# Minibinder design against a DUF1090 domain-containing protein

The target is a DUF1090 domain-containing protein from Pseudomonadales.

Target sequence: MKIVVAMTLLSLVTGLAHAQESCASKEADILRQLEHAREQGNAGRIGGLETALGKVRAHCTDEVLQTERQEEIDEAREEVREREADLQEALRDGDSKKIEKRERKLAEAREALREILKD

Starting binder: NEVKKLYKEIKKKLKSIKKKSRKKQRRLLRKIKRLVKRIQREANSPKEKKLATDVAQDYQTVKFKLFV

Here is the predicted structure of the unmutated complex.
């Protein structure tokens, strides 16, 4: 027998397991966190999460999610460009401690962008 | 100790976030997320782990309130 059936099932599972942030998934996450906050008796956190839930139910759409994600990406890319310029300044100055600090800051900004793109 | 310092720093940054523009709020949330990951890594004792969990949950609550 061929393994064609196994390949087909794997493709379907991979497609279904490909998590994409959606309004439904945000609502579910907020509801889960709200359950934990209620078990803790944390009134402040309960209030904050109830506010967040109301906003998601009233305002979340695919367009809003895409706009928010694009703005987040663009701002993280801008920060990387700023840290690259900072490092170039330090290289021109030749100050080894300044160079080391700016390299760390650049690495942090790149890591933040990488995490955003992975989501 | 380092966990207490991180706890205070995260709480301070979370308190200040409401007054900032949307762009500055996103930048600050990126910093807070990194600090939350760090406090979670460094917390060892049960007391320290409670501090890390507390600020991680506060971070998530604030993030949800500000962004859809």
């Amino acid at each position: 027998m061929k393994i064609v059936v196994a390949m087909t099932l794997l493709s379907l599972v991979t497609g279904l397991a490909h998590a994409q942030e959606s309004c439904a998934s945000k609502e579910a996450d907020i509801l889960r966190q709200l359950e934990h906050a209620r078990e803790q008796g944390n009134a402040g956190r309960i209030g904050g999460l109830e506010t967040a839930l109301g906003k998601v139910r009233a305002h979340c759409t695919d367009e809003v999610l895409q706009t928010e994600r694009q703005e987040e990406i663009d701002e993280a890319r801008e920060e990387v460009r700023e840290r690259e310029a900072d490092l170039q300044e330090a290289l021109r100055d030749g100050d080894s401690k300044k160079i080391e600090k700016r390299e760390r800051k650049l690495a942090e900004a790149r890591e933040a962008l990488r995490e955003i793109l992975k989501d | 100790n380092e966990v207490k310092k991180l706890y205070k720093e995260i709480k301070k940054k979370l308190k200040s976030i409401k007054k900032k523009s949307r762009k500055k709020q996103r930048r600050l949330l990126r910093k807070i997320k990194r600090l939350v990951k760090r406090i979670q890594r460094e917390a060892n004792s049960p007391k320290e782990k409670k501090l890390a969990t507390d600020v991680a949950q506060d971070y998530q609550t604030v993030k949800f309130k500000l962004f859809v």

All structures and binding effects here are computed predictions, not laboratory measurements.

## The target's acidic helix and the binder's C-terminal end

In trial 1, Arg22Lys + Arg30His is predicted to render the binder neither more nor less potent, so the starting design remains the reference, the best design so far and the basis of the next trial. Lys22 drops the salt bridge to target Glu68. His30 trades target Ala76 and Glu79 for a hydrogen bond to Glu72 and packing against Glu72 and Ile116. Nearby salt bridges also rearrange, and gains may offset losses.

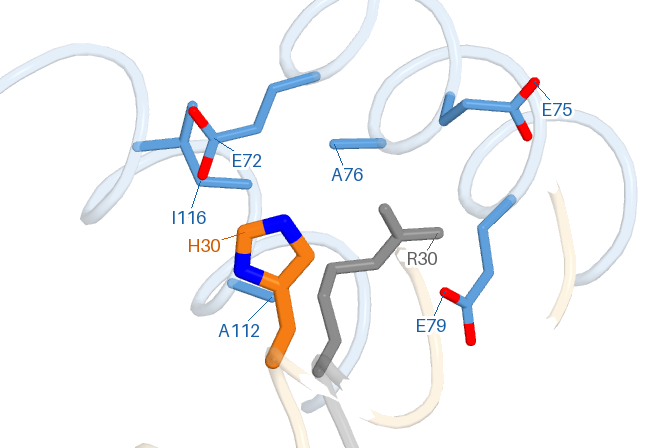
Arg30His near target Glu72, Ala76, Glu79 and Ile116, with the old side chain gray, the new one orange and target residues blue. Dashes in these pictures mark polar contacts in a single prediction; some don't hold up in repeat predictions, and the text doesn't count them.

When Lys23Tyr + Phe67Asn is introduced in trial 2, the predicted complex is far weaker. Binder Lys23 lies against target Glu75 and pairs with Glu78, while Phe67 only grazes target Glu68. The variant cannot be placed reliably. Losing the charge pair is a plausible cause, but neither mutation is tested alone.

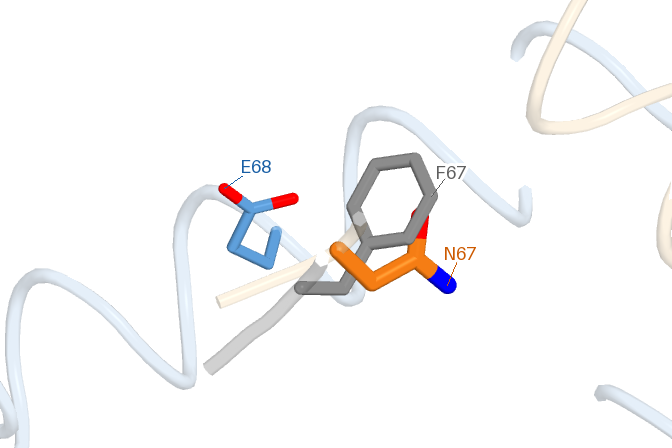
Phe67Asn beside target Glu68, overlaid on the reference pose.

The binder bearing Phe64Lys, trial 3, is predicted to engage the target far less tightly than the reference does. Phe64, on binder helix 3, rests against target Asp29, Ile30 and Gln33. With lysine no dependable binding mode emerges, suggesting that the starting design relies on this packing.

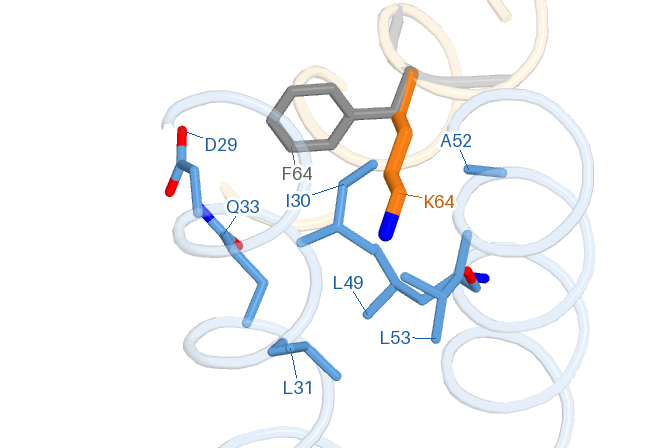
Phe64Lys near target Asp29, Ile30 and Gln33, overlaid on the reference pose.

In trial 4, the Arg26Pro + Gln60Glu substitution greatly reduces predicted affinity. Binder Arg26 forms salt bridges with target Glu68, Glu71 and Glu75, and binder Gln60 touches target Gln33. The new contacts are uncertain. Proline removes the charge and may distort helix 2, though Gln60Glu could also contribute.

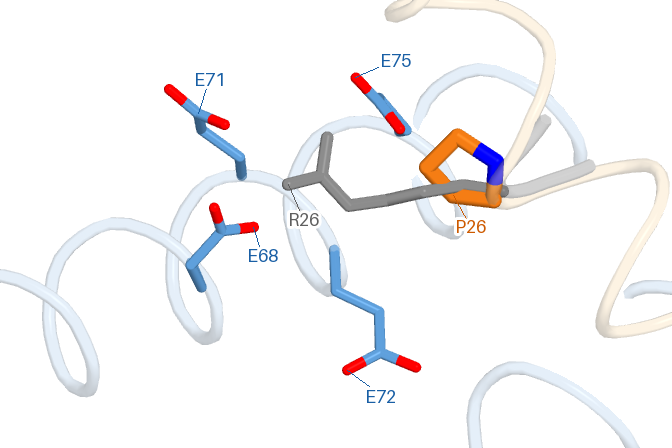
Arg26Pro among target Glu68, Glu71, Glu72 and Glu75, overlaid on the reference pose.

The modelled interface after Arg26Asp + Asp54Val, trial 5, is plausibly far less stable, with no well-defined arrangement. Aspartate would face the target's glutamates with a like charge, and valine cannot keep the salt bridge from binder Asp54 to target Arg45. Either could explain the loss.

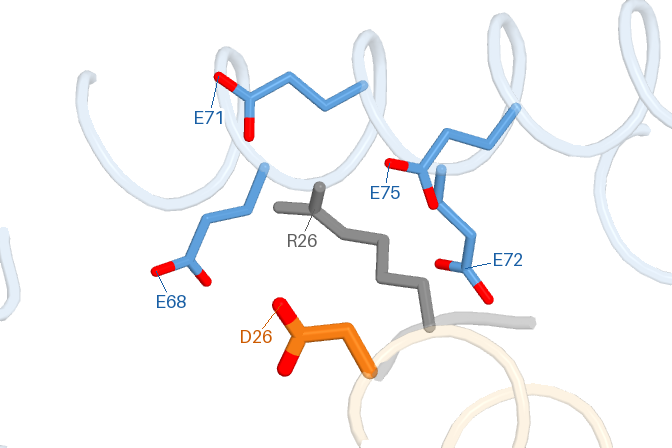
Arg26Asp among target Glu68, Glu71, Glu72 and Glu75.

If the binder undergoes Phe64Leu + Val68Glu, as in trial 6, its complex is expected to form far less readily. Leucine shrinks the side chain lying on target Ile30, while glutamate puts a charge where the binder's terminal valine meets target Cys60 and Val64. Both may spoil packing, but there is no trustworthy pose to show it.

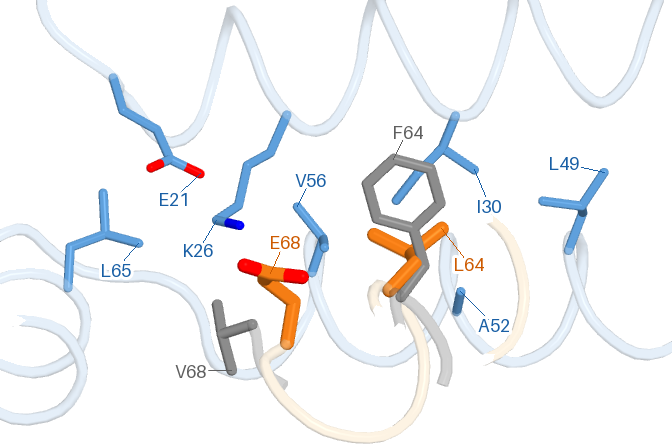
Phe64Leu + Val68Glu near target Lys26, Ile30, Leu49 and Val56, overlaid on the reference pose.

In trial 7, Arg26Phe + Val68Lys is predicted to render the binder far less potent. Phenylalanine cannot make the salt bridges of Arg26, and lysine brings charge to the tail's nonpolar contact. The variant's placement is unresolved, and the two effects cannot be separated.

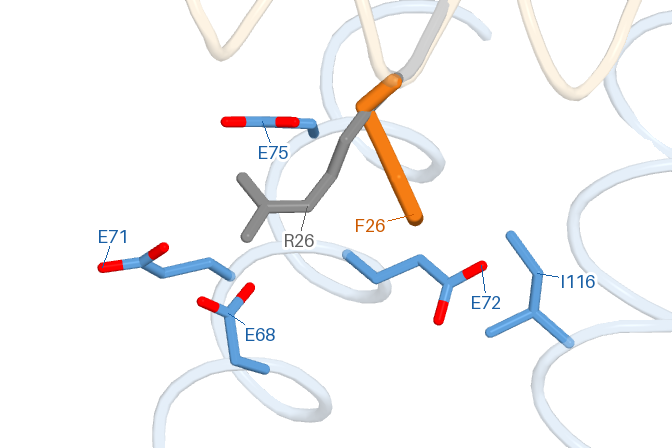
Arg26Phe among target Glu68, Glu71, Glu72 and Glu75, overlaid on the reference pose.

When Arg26Lys is introduced alone in trial 8, the predicted complex is far weaker and has no reliable geometry. Positive charge is therefore not enough here. Besides its salt bridges, binder Arg26 lies against target Glu72 and Glu75, and its broad, flat guanidinium group may offer a surface that lysine lacks.

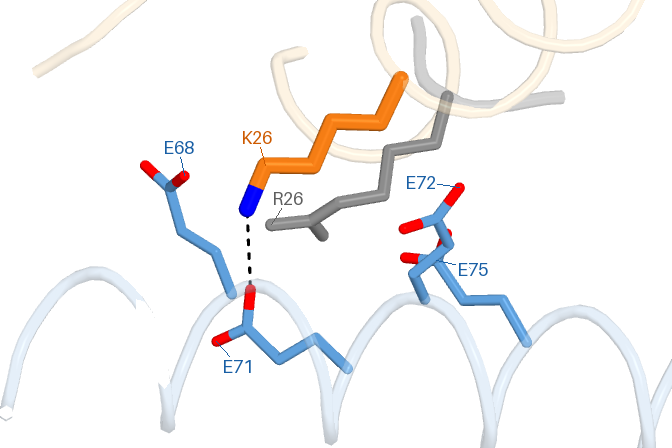
Arg26Lys among target Glu68, Glu71, Glu72 and Glu75.

## Target Glu115 and the surface around Gly48

The binder bearing Lys33Arg, trial 9, is predicted to engage the target about as tightly as the reference does. Arg33 keeps the salt bridge to target Glu115 and also reaches Asp119. Other contacts shift, including loss of the pairing between binder Arg27 and target Glu82, which may cancel the gain.

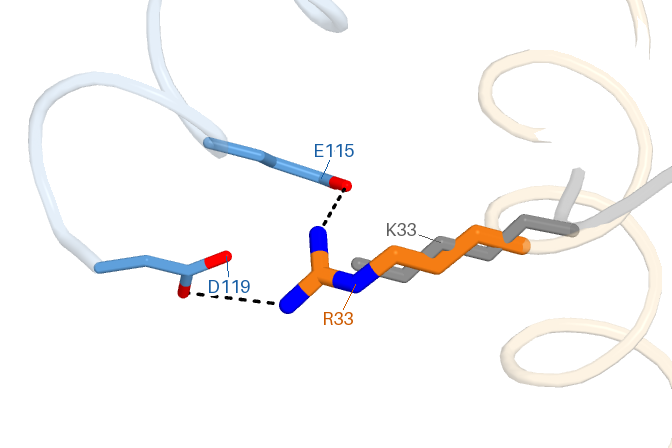
Lys33Arg beside target Glu115 and Asp119.

In trial 10, the Lys65His substitution reduces predicted affinity. The backbone hydrogen bond to target Lys55 survives, but the side chain moves from target Gly48 to Thr51. A short, rigid ring may cover the surface over the glycine less well than a flexible chain.

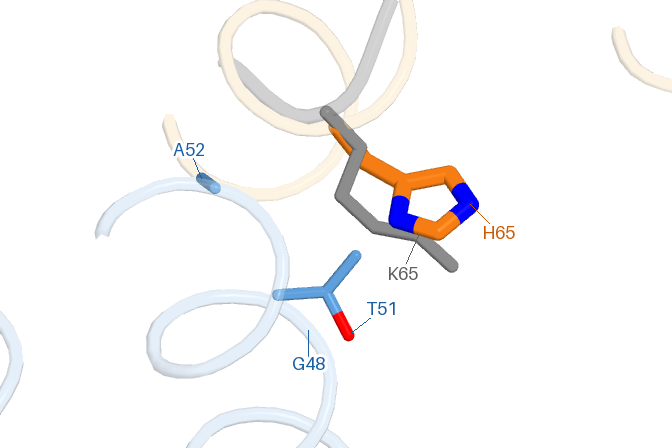
Lys65His near target Gly48, Thr51 and Ala52.

The modelled interface after Lys65Met, trial 11, is plausibly more stable, and this variant becomes the reference. Met65 keeps lysine's contacts with target Gly48 and Lys55, while binder Lys33 loses its salt bridge to target Glu115, so contacts alone do not explain the gain. A flexible, uncharged chain may be easier to bury here.

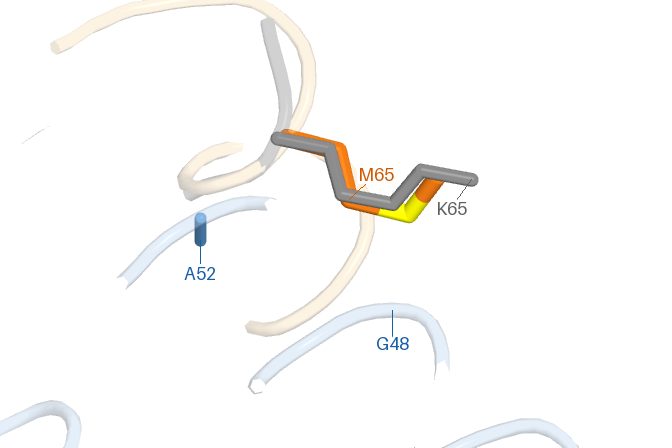
Lys65Met near target Gly48 and Ala52.

## Around target Glu68 and Asp29

If the binder undergoes Arg26Trp, as in trial 12, its complex is expected to form more readily, and the mutation joins Met65 in the reference. Trp26 gives up arginine's salt bridges but spreads across target Glu68, Glu71, Glu72 and Glu75, hydrogen bonding to Glu71. Binder Arg22 also gains a salt bridge to target Glu71. Glutamates have nonpolar stems, and together with trial 8 this suggests that covering them matters more at this position than matching their charge.

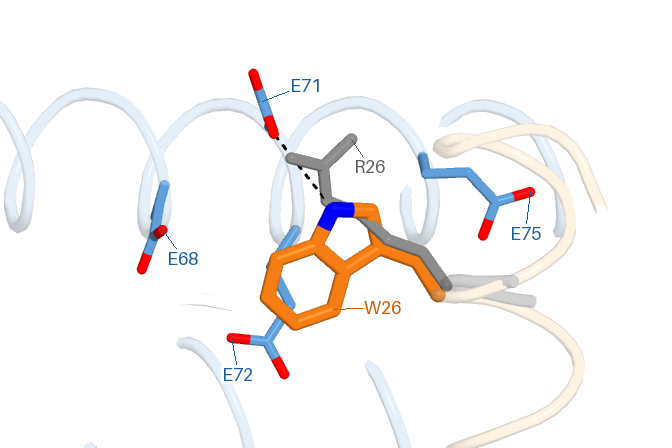
Arg26Trp among target Glu68, Glu71, Glu72 and Glu75.

In trial 13, Val68Pro leaves predicted potency about the same and is not kept. Proline retains the backbone hydrogen bond to target Lys26, loses the one to Glu68, and leans on Lys55 instead of His59, Cys60 and Val64. A new backbone hydrogen bond between binder Phe67 and target Lys26 may help compensate.

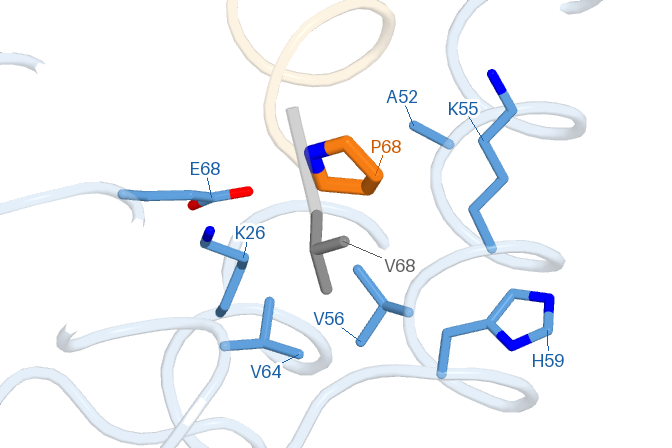
Val68Pro near target Lys26, Lys55, His59, Val64 and Glu68.

When Lys63Arg + Phe64Lys is introduced in trial 14, the predicted complex is tighter, and both mutations enter the reference. Binder position 63 goes from no lasting contact to brushing target Glu72. Lys64 keeps phenylalanine's packing against target Ile30 and forms a salt bridge with Asp29. Yet Phe64Lys alone fares very poorly in trial 3. The difference could come from Arg63 or from the Trp26 and Met65 now present, so neither new mutation can take sole credit.

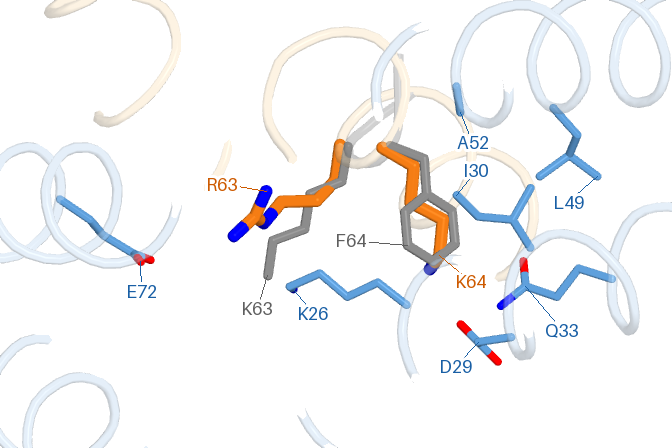
Lys63Arg + Phe64Lys near target Lys26, Asp29, Ile30 and Glu72.

## The binder's contact helices and tail

The binder bearing Arg30Thr + Thr61Lys, trial 15, is predicted to engage the target far less tightly than the reference does, and finds no convincing pose. Threonine cannot replace the salt bridges from binder Arg30 to target Glu75 and Glu79. Binder Thr61 sits against target Arg45, Gly48 and Leu49, where lysine may be both crowded and repelled. Either change could be responsible.

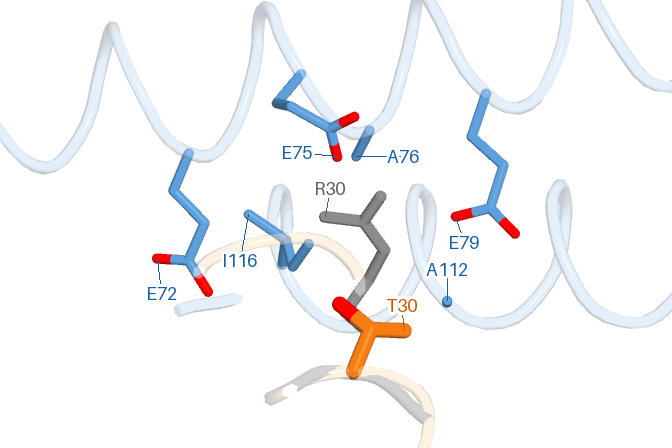
Arg30Thr near target Glu75, Ala76 and Glu79, overlaid on the reference pose.

In trial 16, the Val68Ala substitution greatly reduces predicted affinity. In the reference, binder Val68 nestles against target Lys55, Val56, Cys60 and Val64. The variant's contacts are uncertain, but alanine is probably too small to supply the packing that valine or proline offers.

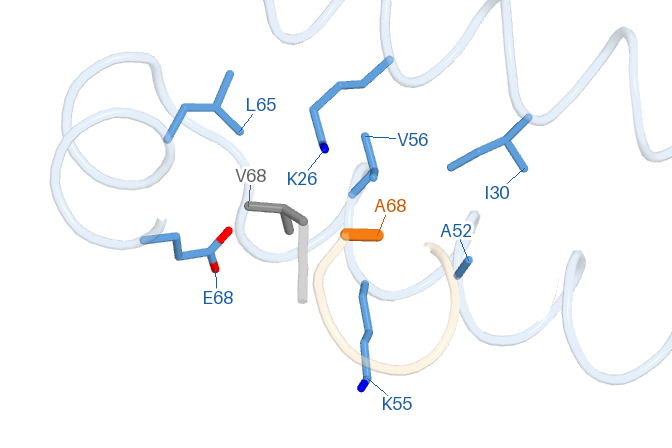
Val68Ala near target Lys26, Lys55, Val56 and Glu68.

The modelled interface after Arg22Lys, trial 17, is plausibly as stable as before, and the reference stands. Lys22 keeps the salt bridge to target Glu71 but not to Glu68, and binder Trp26 loses its hydrogen bond. Those lost contacts appear dispensable.

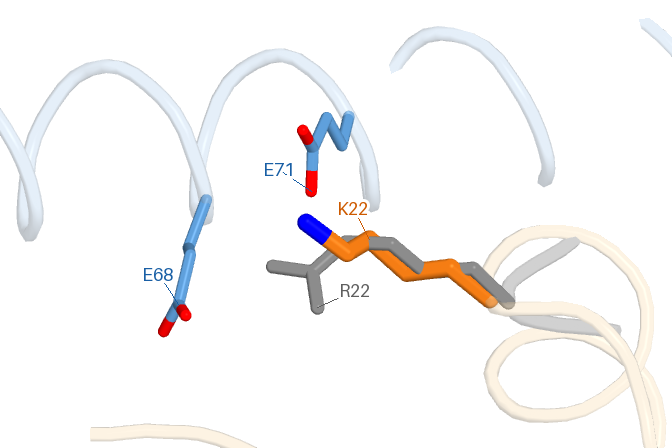
Arg22Lys beside target Glu68 and Glu71.

If the binder undergoes Leu66Thr, as in trial 18, its complex is expected to form about as readily, so the reference is unchanged. Both side chains only skim target Lys55, which probably explains the tolerance.

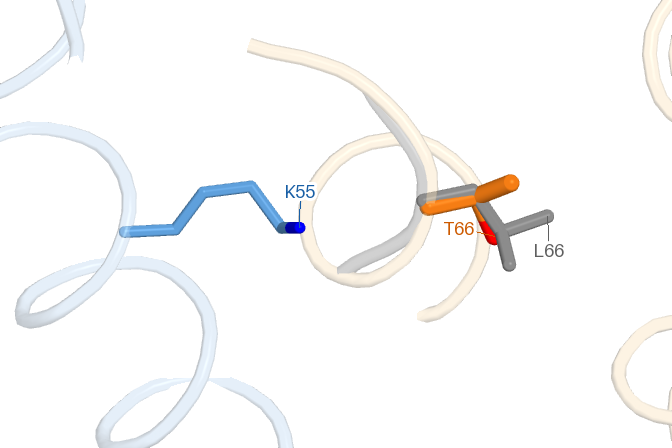
Leu66Thr beside target Lys55.

## The whole interface

The best design comes from trial 14 and carries Arg26Trp + Lys63Arg + Phe64Lys + Lys65Met. It is predicted to bind far better than the starting design, with a confidently modelled interface.

Final binder: NEVKKLYKEIKKKLKSIKKKSRKKQWRLLRKIKRLVKRIQREANSPKEKKLATDVAQDYQTVRKMLFV

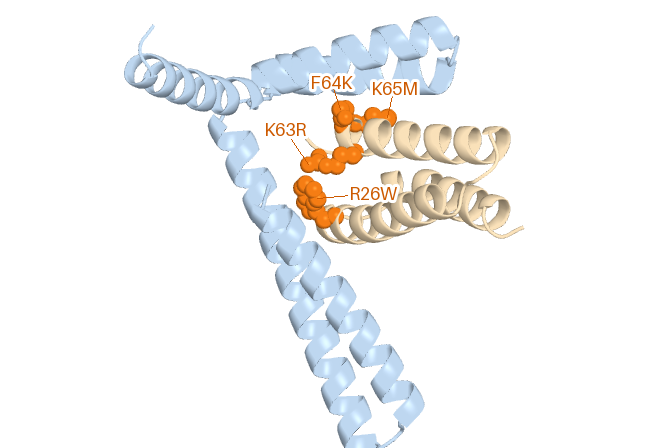
The final complex, with the target pale blue, the binder pale orange and side chains that differ from the start as orange spheres.

The predictions favor a positively charged binder helix 2 facing the target's glutamates, with salt bridges from Arg22, Lys23, Arg27, Arg30, Arg34 and Lys37. Position 22 also accepts lysine. Position 26 appears to need a broad, flat side chain: tryptophan does better than arginine, and lysine does far worse.

On binder helix 3, Asp54, Gln57, Asp58 and the small Thr61 gather around target Arg45, although none is tested alone. Position 65 favors flexible, nonpolar methionine over lysine or histidine. Position 64 needs to cover target Ile30, and lysine is favored there only in the company of Trp26, Arg63 and Met65. At the tail, position 68 favors a medium-sized nonpolar residue such as valine or proline.

The predictions argue against lysine at binder position 26, histidine at 65 and alanine at 68. Less certainly, because the evidence comes from paired mutations, they also discourage proline, aspartate or phenylalanine at 26, a charged side chain at 68, lysine at 61, threonine at 30, and removing the charge at 23 or 54.